# Fitting a helical minibinder to a DUF4878 domain

A binder that covers exposed nonpolar side chains must also accommodate the charged and polar groups around them. The site on this target, a DUF4878 domain-containing protein from Bacteroidota, posed that problem: its helices and loops presented leucine, isoleucine and aromatic rings alongside several glutamates. All structures and binding outcomes described here were computed rather than measured.

Target sequence: MKKTGFFALCILIMAASCSRQQNPTGIARDFLQAFFSSDYQQAREYAAPELFEILDQTQAILDSLEEVEYEEVKSYLSAINITVEDPEEVTKDTVRLRYRVEFSRLPEPGESTLSLRKIKGTWKVYALD

Starting minibinder, 63 residues: QILIFIVRRLRKDPKEQEELEKEVEKFEKEAKKGSSKKRIVKSGKKLIKKYGPAAAIIVINIV

Backbone model:
Amino acid sequence: MKKTGFFALCILIMAASCSRQQNPTGIARDFLQAFFSSDYQQAREYAAPELFEILDQTQAILDSLEEVEYEEVKSYLSAINITVEDPEEVTKDTVRLRYRVEFSRLPEPGESTLSLRKIKGTWKVYALD
Amino acid sequence: QILIFIVRRLRKDPKEQEELEKEVEKFEKEAKKGSSKKRIVKSGKKLIKKYGPAAAIIVINIV
Repeated sequence: MKKTGFFALCILIMAASCSRQQNPTGIARDFLQAFFSSDYQQAREYAAPELFEILDQTQAILDSLEEVEYEEVKSYLSAINITVEDPEEVTKDTVRLRYRVEFSRLPEPGESTLSLRKIKGTWKVYALD
Repeated sequence: QILIFIVRRLRKDPKEQEELEKEVEKFEKEAKKGSSKKRIVKSGKKLIKKYGPAAAIIVINIV
């Protein structure tokens, strides 16, 4: 196997990842999916520093539960559905978008807005409204 | 508001619904006022333990 072919494959994978990170709608969907399904480590990958304390606080609340209670919470959050609307430009480096989160056990979705800002060429979530 | 539907799922008695709403509002004020992490964690844990795992949806949406 030639080393050149291996490096070219890795470059293609990295380019696809960069393309997704330049799309605020995709970043928003990935963040919301992780956040509302209690995966705060993954949610952090899509978040700006302004949200790190919130992610840590939410994780700490769940970590304070006994293991059985925590597993029940996680199973309750397991089948969510995220819908994200087209972004509204606030500034050239800041967008806001509306989202809906459906929990399989609730009859009505949650709706709110999400704010993202561009940091070093990558969109990051910095506020939940 | 999303909280109304969650409250009705967690409790059916109107008096219990009102009590839950007041406790949620108290938690929200603590979280938004920048209370210490320890107080926010304790308040959120109390909600989930008192009202069950579905209350975690409320806690997550408020934080």

In the starting model, binder helix 1 lay against the target loop around Leu106, helix 3 followed the target from Ala60 to Glu69, and helix 4 met a nonpolar surface that included target Phe35, Val73 and Tyr76. Each round mutated the working design, meaning the best design found up to that point.

## The target loop and the rim of the site

Round 1 changed binder Ile2 to Met and Asn61 to Gln, and predicted affinity increased greatly. Ile2, in helix 1, had rested on target Gly110, whereas the longer, flexible methionine also reached target Phe103 and Pro109. In helix 4, Gln61 only grazed target Phe36, as the asparagine had. The contacts suggested methionine as the source of the gain, although neither mutation was tested alone. Both were carried forward.

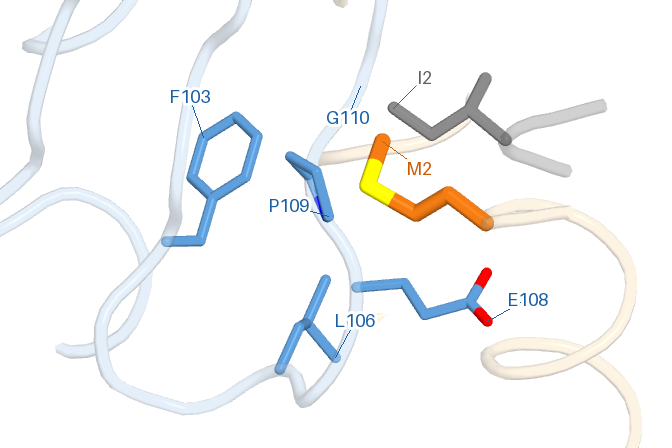
Ile2 to Met, with the old side chain in gray, the new one in orange, and target Phe103, Leu106, Glu108, Pro109 and Gly110 in blue. Each close-up shows one of several predicted models, with close polar atoms joined by dashes; the text follows the consensus of the predictions, so the two can differ.

With Gln61 to Lys in place in round 2, predicted binding stayed about level. Lysine exchanged a glancing contact with target Phe36 for a hydrogen bond to the backbone of target Asp129. Such a bond may do little more than replace one made to water. Glutamine was retained.

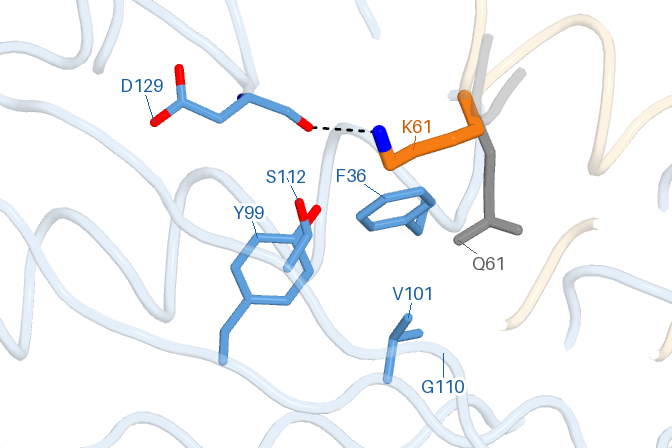
Gln61 to Lys, with target residues including Phe36, Tyr99 and Asp129.

With Lys37 to Asn in round 3, the binder's modelled hold on the target was essentially unchanged. This helix 3 lysine had brushed target Asp56, Gln57 and Ala60, and asparagine brushed only Gln57. Neither side chain appeared to contribute much, and the mutation was set aside.

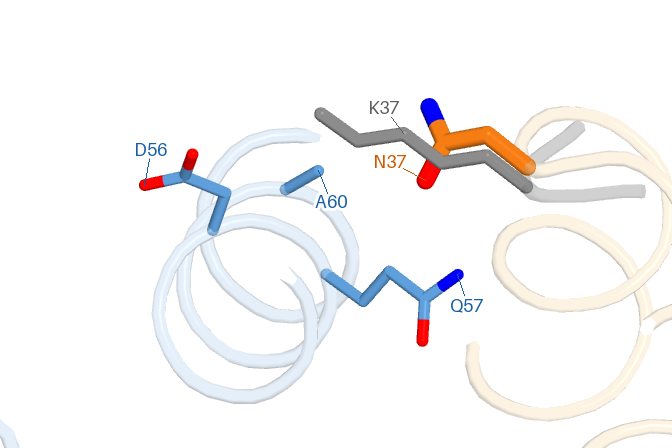
Lys37 to Asn beside target Asp56, Gln57 and Ala60.

## Helix 4 and its flanking contacts

Round 4 changed Pro53 to Lys, and the predicted outcome was a large loss of affinity. Near the start of helix 4, proline had nestled against target Glu72, Val73 and Tyr76. The variant could not be placed reliably on the target, so its contacts were unknown. Proline often suits the first turn of a helix, and its compact ring may have fitted where a long, charged chain could not. Proline stayed.

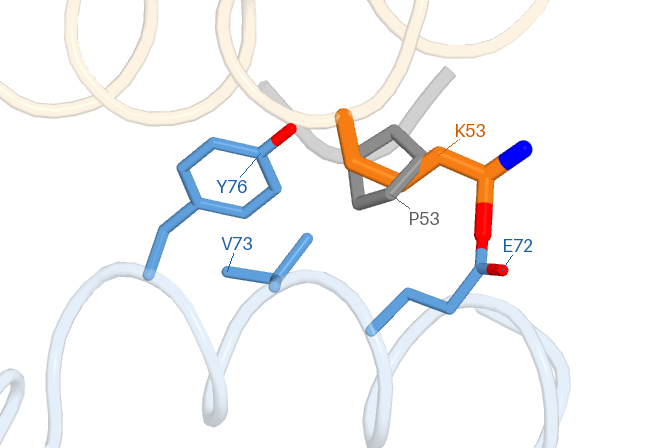
Pro53 to Lys, with target Glu72, Val73 and Tyr76.

For the round 5 variant, Ala56 to Leu with Val63 to Leu, predicted affinity fell below that of the working design. Ala56 in helix 4 had sat against target Val73, but leucine merely skimmed it and other target residues, including Tyr40 and Leu77. At the binder's tail, residue 63 moved from target Ile54 to Gln57. Binder Met2 also lost target Phe103, and binder Ile57 lost target Leu106. Despite a new salt bridge from binder Arg9 to target Glu108, the added bulk seemed to unsettle the fit, and the pair was dropped.

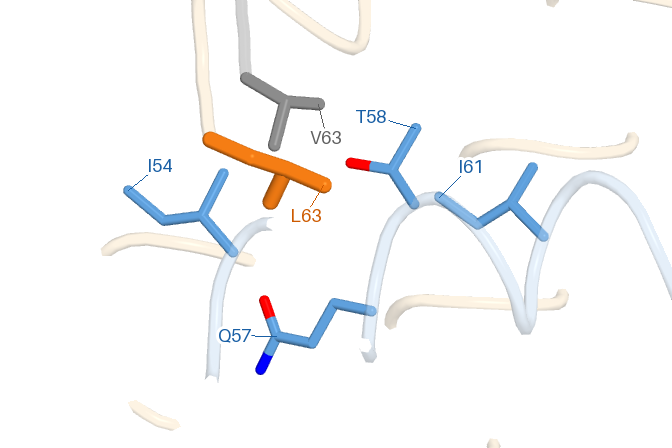
Val63 to Leu near target Ile54, Gln57, Thr58 and Ile61.

Round 6 combined Arg9 to Met with Lys45 to Glu, and affinity was predicted to decrease. In helix 1, Arg9 had hydrogen bonded to target Tyr76 and the backbone of target Arg105, despite lying near the latter's positive charge. Methionine preserved only the packing against target Leu106. In helix 3, Glu45 still touched target Ser64 but lacked lysine's hydrogen bond to its backbone. Removing these donors plausibly caused the loss, and neither mutation was kept.

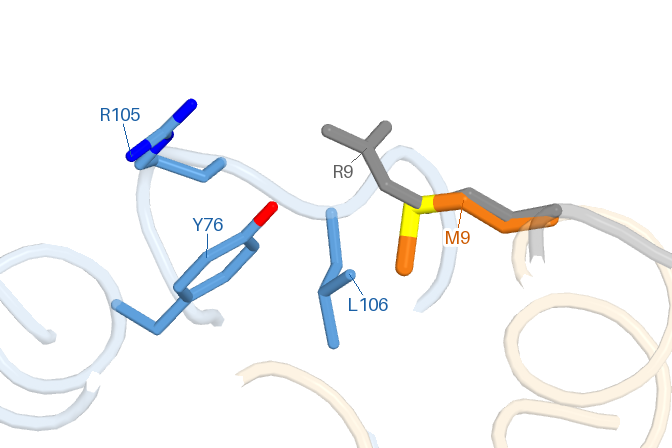
Arg9 to Met, with target Tyr76, Arg105 and Leu106.

With Ile57 to Thr and Val59 to Ala in place in round 7, computed binding fell. Both mutations trimmed nonpolar surface from helix 4. Threonine kept isoleucine's contacts with target Phe103 and Leu106 but lost target Tyr76, while alanine fell short of valine's partner, target Ile61. Binder Met2 and Ile6 lost contacts too. The interface was probably left underfilled, and the pair was discarded.

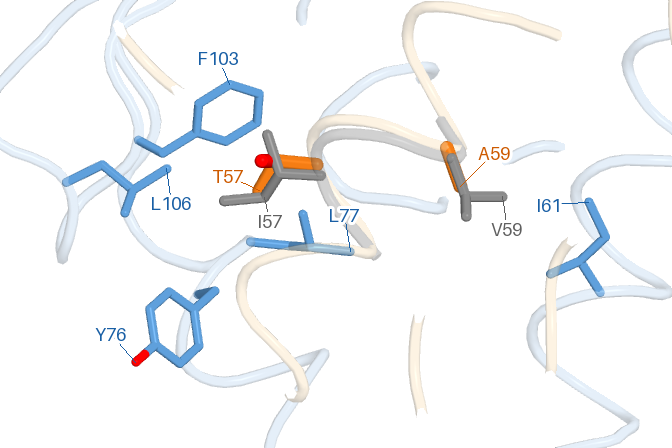
Ile57 to Thr and Val59 to Ala, with target Ile61, Tyr76, Leu77, Phe103 and Leu106.

With Glu28 to Ala and Ala54 to Leu in round 8, the predicted hold tightened. Residue 28, in helix 2, made no lasting target contact in either form. In helix 4, Ala54 had touched only target Tyr76, whereas leucine spanned target Tyr76 and Leu106. Elsewhere, binder Phe5 traded target Glu108 for Leu106, and binder Val63 gained target Thr58. Leucine probably filled a nonpolar gap, although an indirect contribution from Ala28 could not be excluded. Both mutations entered the working design.

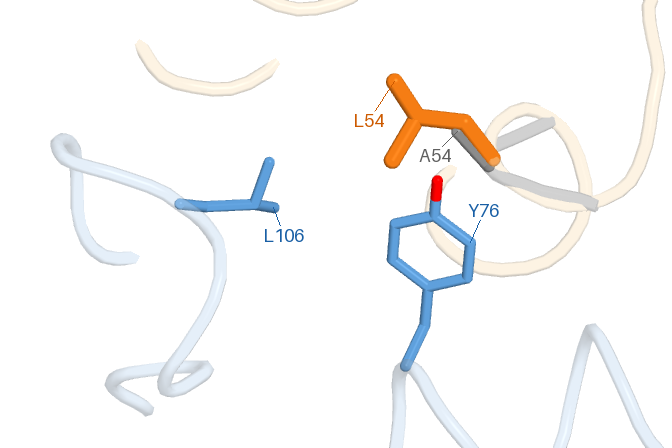
Ala54 to Leu beside target Tyr76 and Leu106.

Round 9 changed Ala56 to Ile, for a large predicted loss of affinity. Isoleucine added target Leu62 and Leu77 to alanine's contact with target Val73, but neighbouring binder Ile57 lost target Tyr76. Together with round 5, this suggested that a bulky residue here kept helix 4 from seating well, even when it made more contacts of its own. Alanine remained.

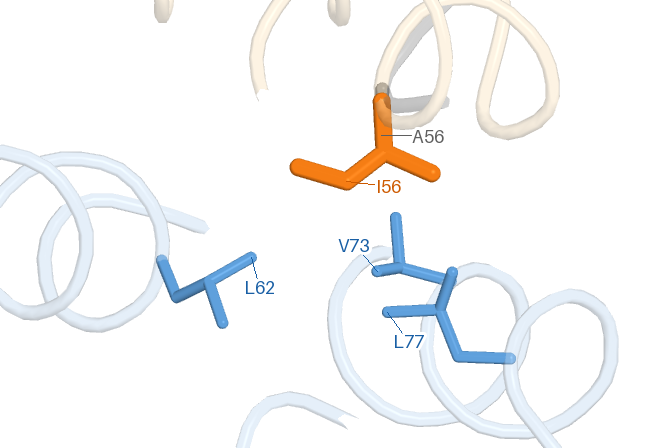
Ala56 to Ile among target Leu62, Val73 and Leu77.

For the round 10 variant, Arg9 to Gln with Glu21 to Ala, computed affinity fell. By this stage Arg9 only grazed target Arg105, and glutamine made no persistent contact. Residue 21, in helix 2, had none before or after. Binder Val63 slipped from target Thr58, but the contacts did not clearly explain the result. The pair was not adopted.

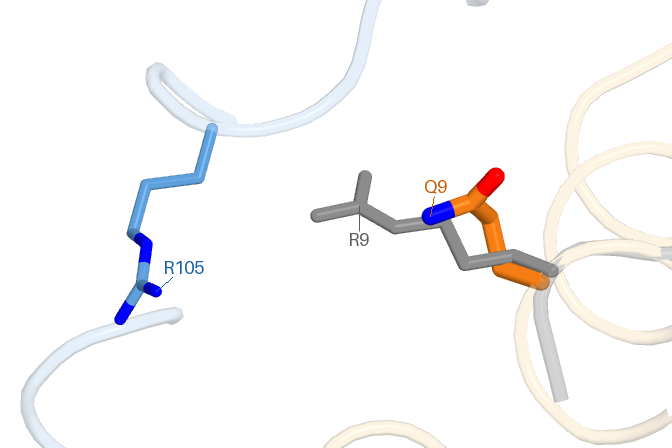
Arg9 to Gln near target Arg105.

When round 11 changed Val59 to Leu, affinity was predicted to decrease sharply. Although larger, leucine lost valine's contact with target Ile61, and binder Ile6 and Ile57 both parted from target Leu106. The position apparently depended on valine's short, branched shape as well as its nonpolar character, and valine was kept.

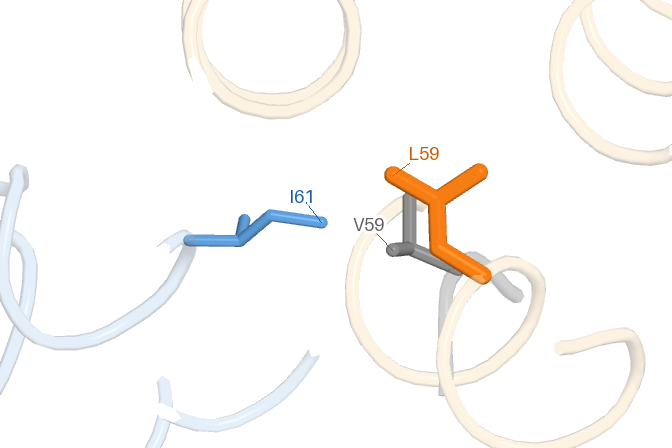
Val59 to Leu beside target Ile61.

## Helix 1 and the nonpolar faces of helices 3 and 4

With Met2 to Tyr and Ile60 to Met in place in round 12, predicted binding fell steeply. Tyrosine retained target Phe103, Pro109 and Gly110 but gave up target Leu106 and Glu108. Met60, in helix 4, touched target Phe35, Phe36 and Leu77 just as isoleucine had. Binder Ile6 and Ile57 also lost target Leu106. A rigid ring may have followed the loop less well, but either mutation could have been responsible, and both were dropped.

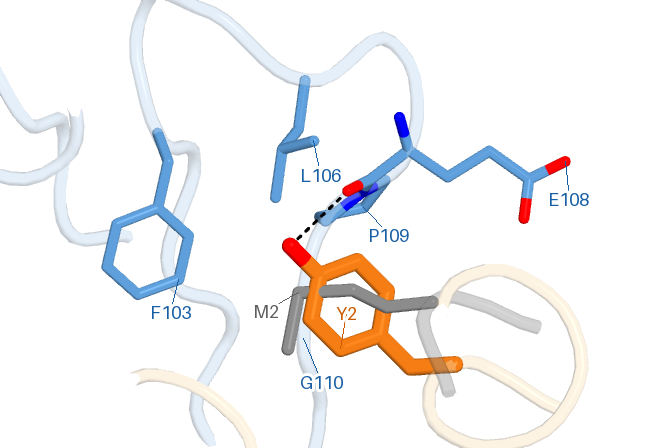
Met2 to Tyr, with target Phe103, Leu106, Glu108, Pro109 and Gly110.

With Phe5 to Glu and Val41 to Leu in round 13, the modelled hold loosened greatly. Phe5, in helix 1, had covered target Leu106 and Pro107, while glutamate lay against the like charge of target Glu108. In helix 3, Leu41 kept valine's partners, target Ala60 and Ile61, but binder Phe27 lost its contact with the latter. Charge repulsion and crowding were both plausible causes, and the working design stood.

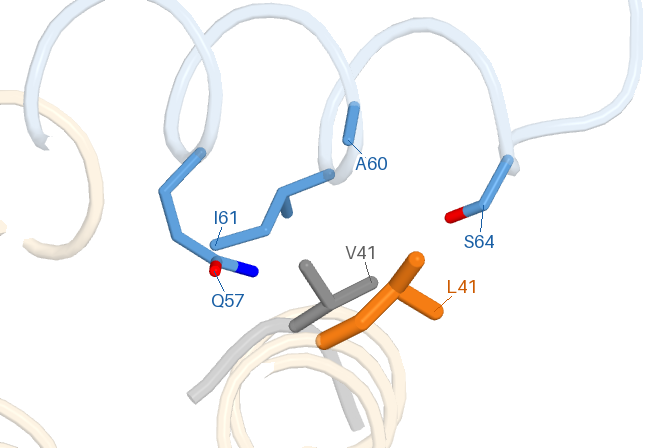
Val41 to Leu near target Gln57, Ala60, Ile61 and Ser64.

Round 14 paired Lys49 to Glu with Val59 to Met, and the prediction was a large loss of affinity. No dependable bound arrangement emerged. Lys49, in helix 3, had formed a salt bridge with target Glu69, which charge reversal would be expected to turn into repulsion. Methionine may also have fitted poorly where valine had met target Ile61. Neither mutation was retained.

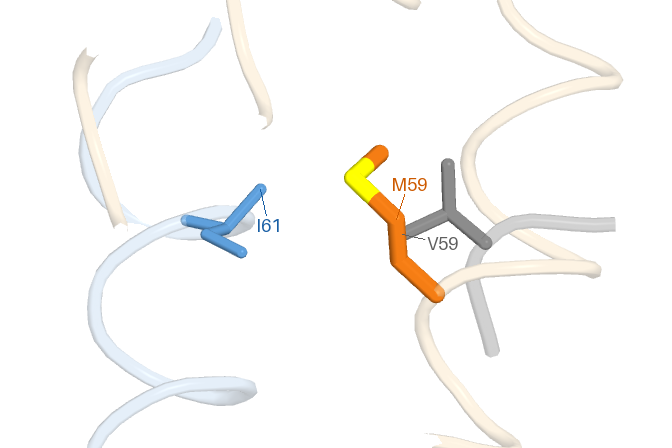
Val59 to Met beside target Ile61.

For the Phe5 to Trp variant in round 15, predicted affinity rose. Tryptophan preserved the contacts with target Leu106 and Pro107 and extended to target Glu108. This mutation was made alone, so the gain belonged to it, probably because the broader ring covered more of the loop. It joined the working design.

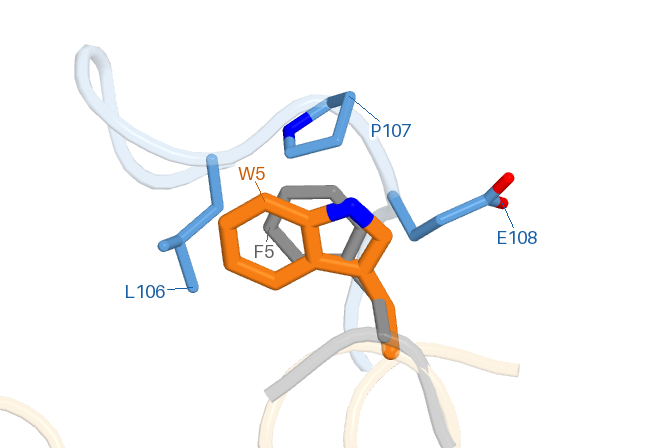
Phe5 to Trp, with target Leu106, Pro107 and Glu108.

## Helix 3 and the aromatic patch beside helix 4

When round 16 changed Lys46 to Arg, affinity was predicted to stay about the same. Neither side chain engaged the target steadily from this helix 3 position, and the charge was conserved. Lysine was left in place.

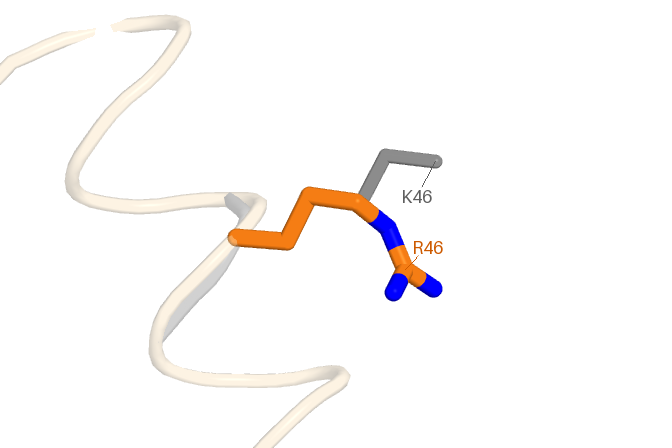
Lys46 to Arg, with no target residue near enough to be drawn.

With Ile60 to Pro in place in round 17, computed binding fell. Isoleucine had lain against target Phe35, Phe36 and Leu77, whereas proline met target Phe35, Tyr40 and Thr58. The binder shifted as a whole, carrying its Met2 away from target Phe103, Leu106 and Glu108 and onto target Phe36, Tyr99 and Val101. Proline lacks a backbone amide hydrogen and, this far into helix 4, probably distorted it. The mutation was rejected.

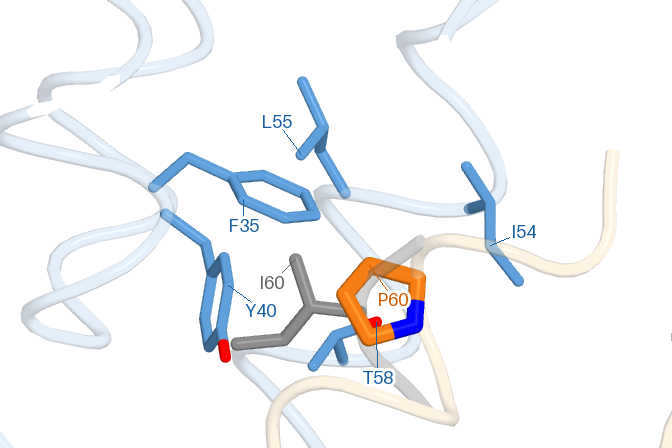
Ile60 to Pro, with the old binder laid onto the new pose beside target Phe35, Tyr40, Ile54, Leu55 and Thr58.

With Ile48 to Val in round 18, the predicted hold loosened greatly. Both side chains reached from helix 3 to target Leu65, so the contacts did not explain so large an effect. Removing a single carbon may have left a cavity in closely packed surroundings. Isoleucine stayed.

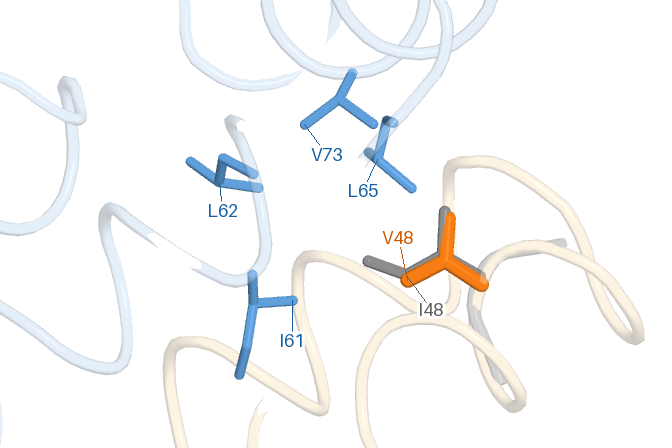
Ile48 to Val among target Ile61, Leu62, Leu65 and Val73.

Round 19 combined Ile6 to Val with Lys49 to Tyr, and the predicted outcome was a large loss of affinity. In helix 1, valine scarcely reached target Leu106, against which isoleucine had packed. Tyrosine touched target Leu65 and Glu69 and hydrogen bonded to the backbone of target Glu66, but lysine's salt bridge was gone. Binder Ile57 also lost target Tyr76. The new contacts apparently did not repay these losses, and the pair was discarded.

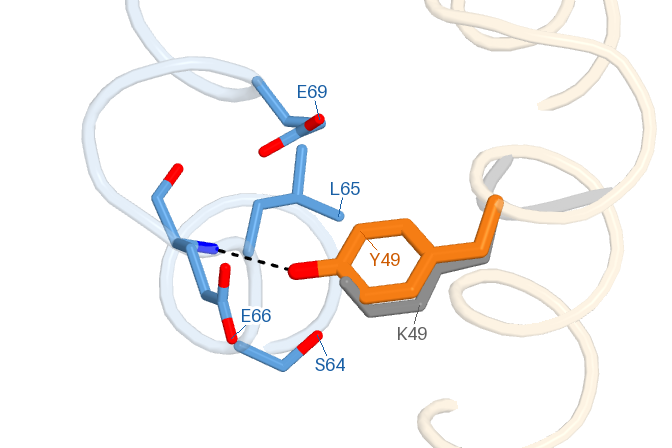
Lys49 to Tyr, with target Ser64, Leu65, Glu66 and Glu69.

## The interface as a whole

The best design overall was the one from round 15, which was predicted to bind far better than the start, with a confidently modelled interface. It carried Ile2 to Met, Phe5 to Trp, Glu28 to Ala, Ala54 to Leu and Asn61 to Gln.

Final sequence: QMLIWIVRRLRKDPKEQEELEKEVEKFAKEAKKGSSKKRIVKSGKKLIKKYGPLAAIIVIQIV

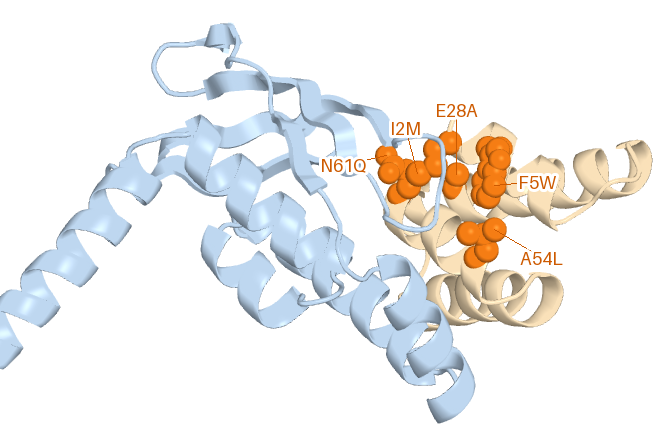
The final complex, with the target in pale blue, the binder in pale orange, and side chains that differ from the start as orange spheres.

The predictions favored generous nonpolar coverage of the target from Phe103 to Gly110 and of nearby target Tyr76. The binder supplied it with a flexible Met2, a broad aromatic Trp5, and aliphatic Ile6, Leu54 and Ile57. Among these, only the benefit of tryptophan was isolated by a single mutation.

Against the target's helices and neighbouring Leu65, the predictions favored particular shapes on the binder: isoleucine at 48 and 60, proline at 53, a small alanine at 56 and valine at 59. Paired mutations gave more tentative support for keeping binder Arg9, and Lys49 opposite target Glu69. Binder positions 37, 46 and 61 tolerated the polar exchanges tried.

The predictions argued against adding bulk at binder positions 56 or 59, shortening Ile48, replacing Pro53 with lysine, or placing proline late in helix 4. With less certainty, they also disfavored acidic side chains facing target Glu69 or Glu108. Overall, they favored a binder that spread across the target loop while keeping a close fit against the helices.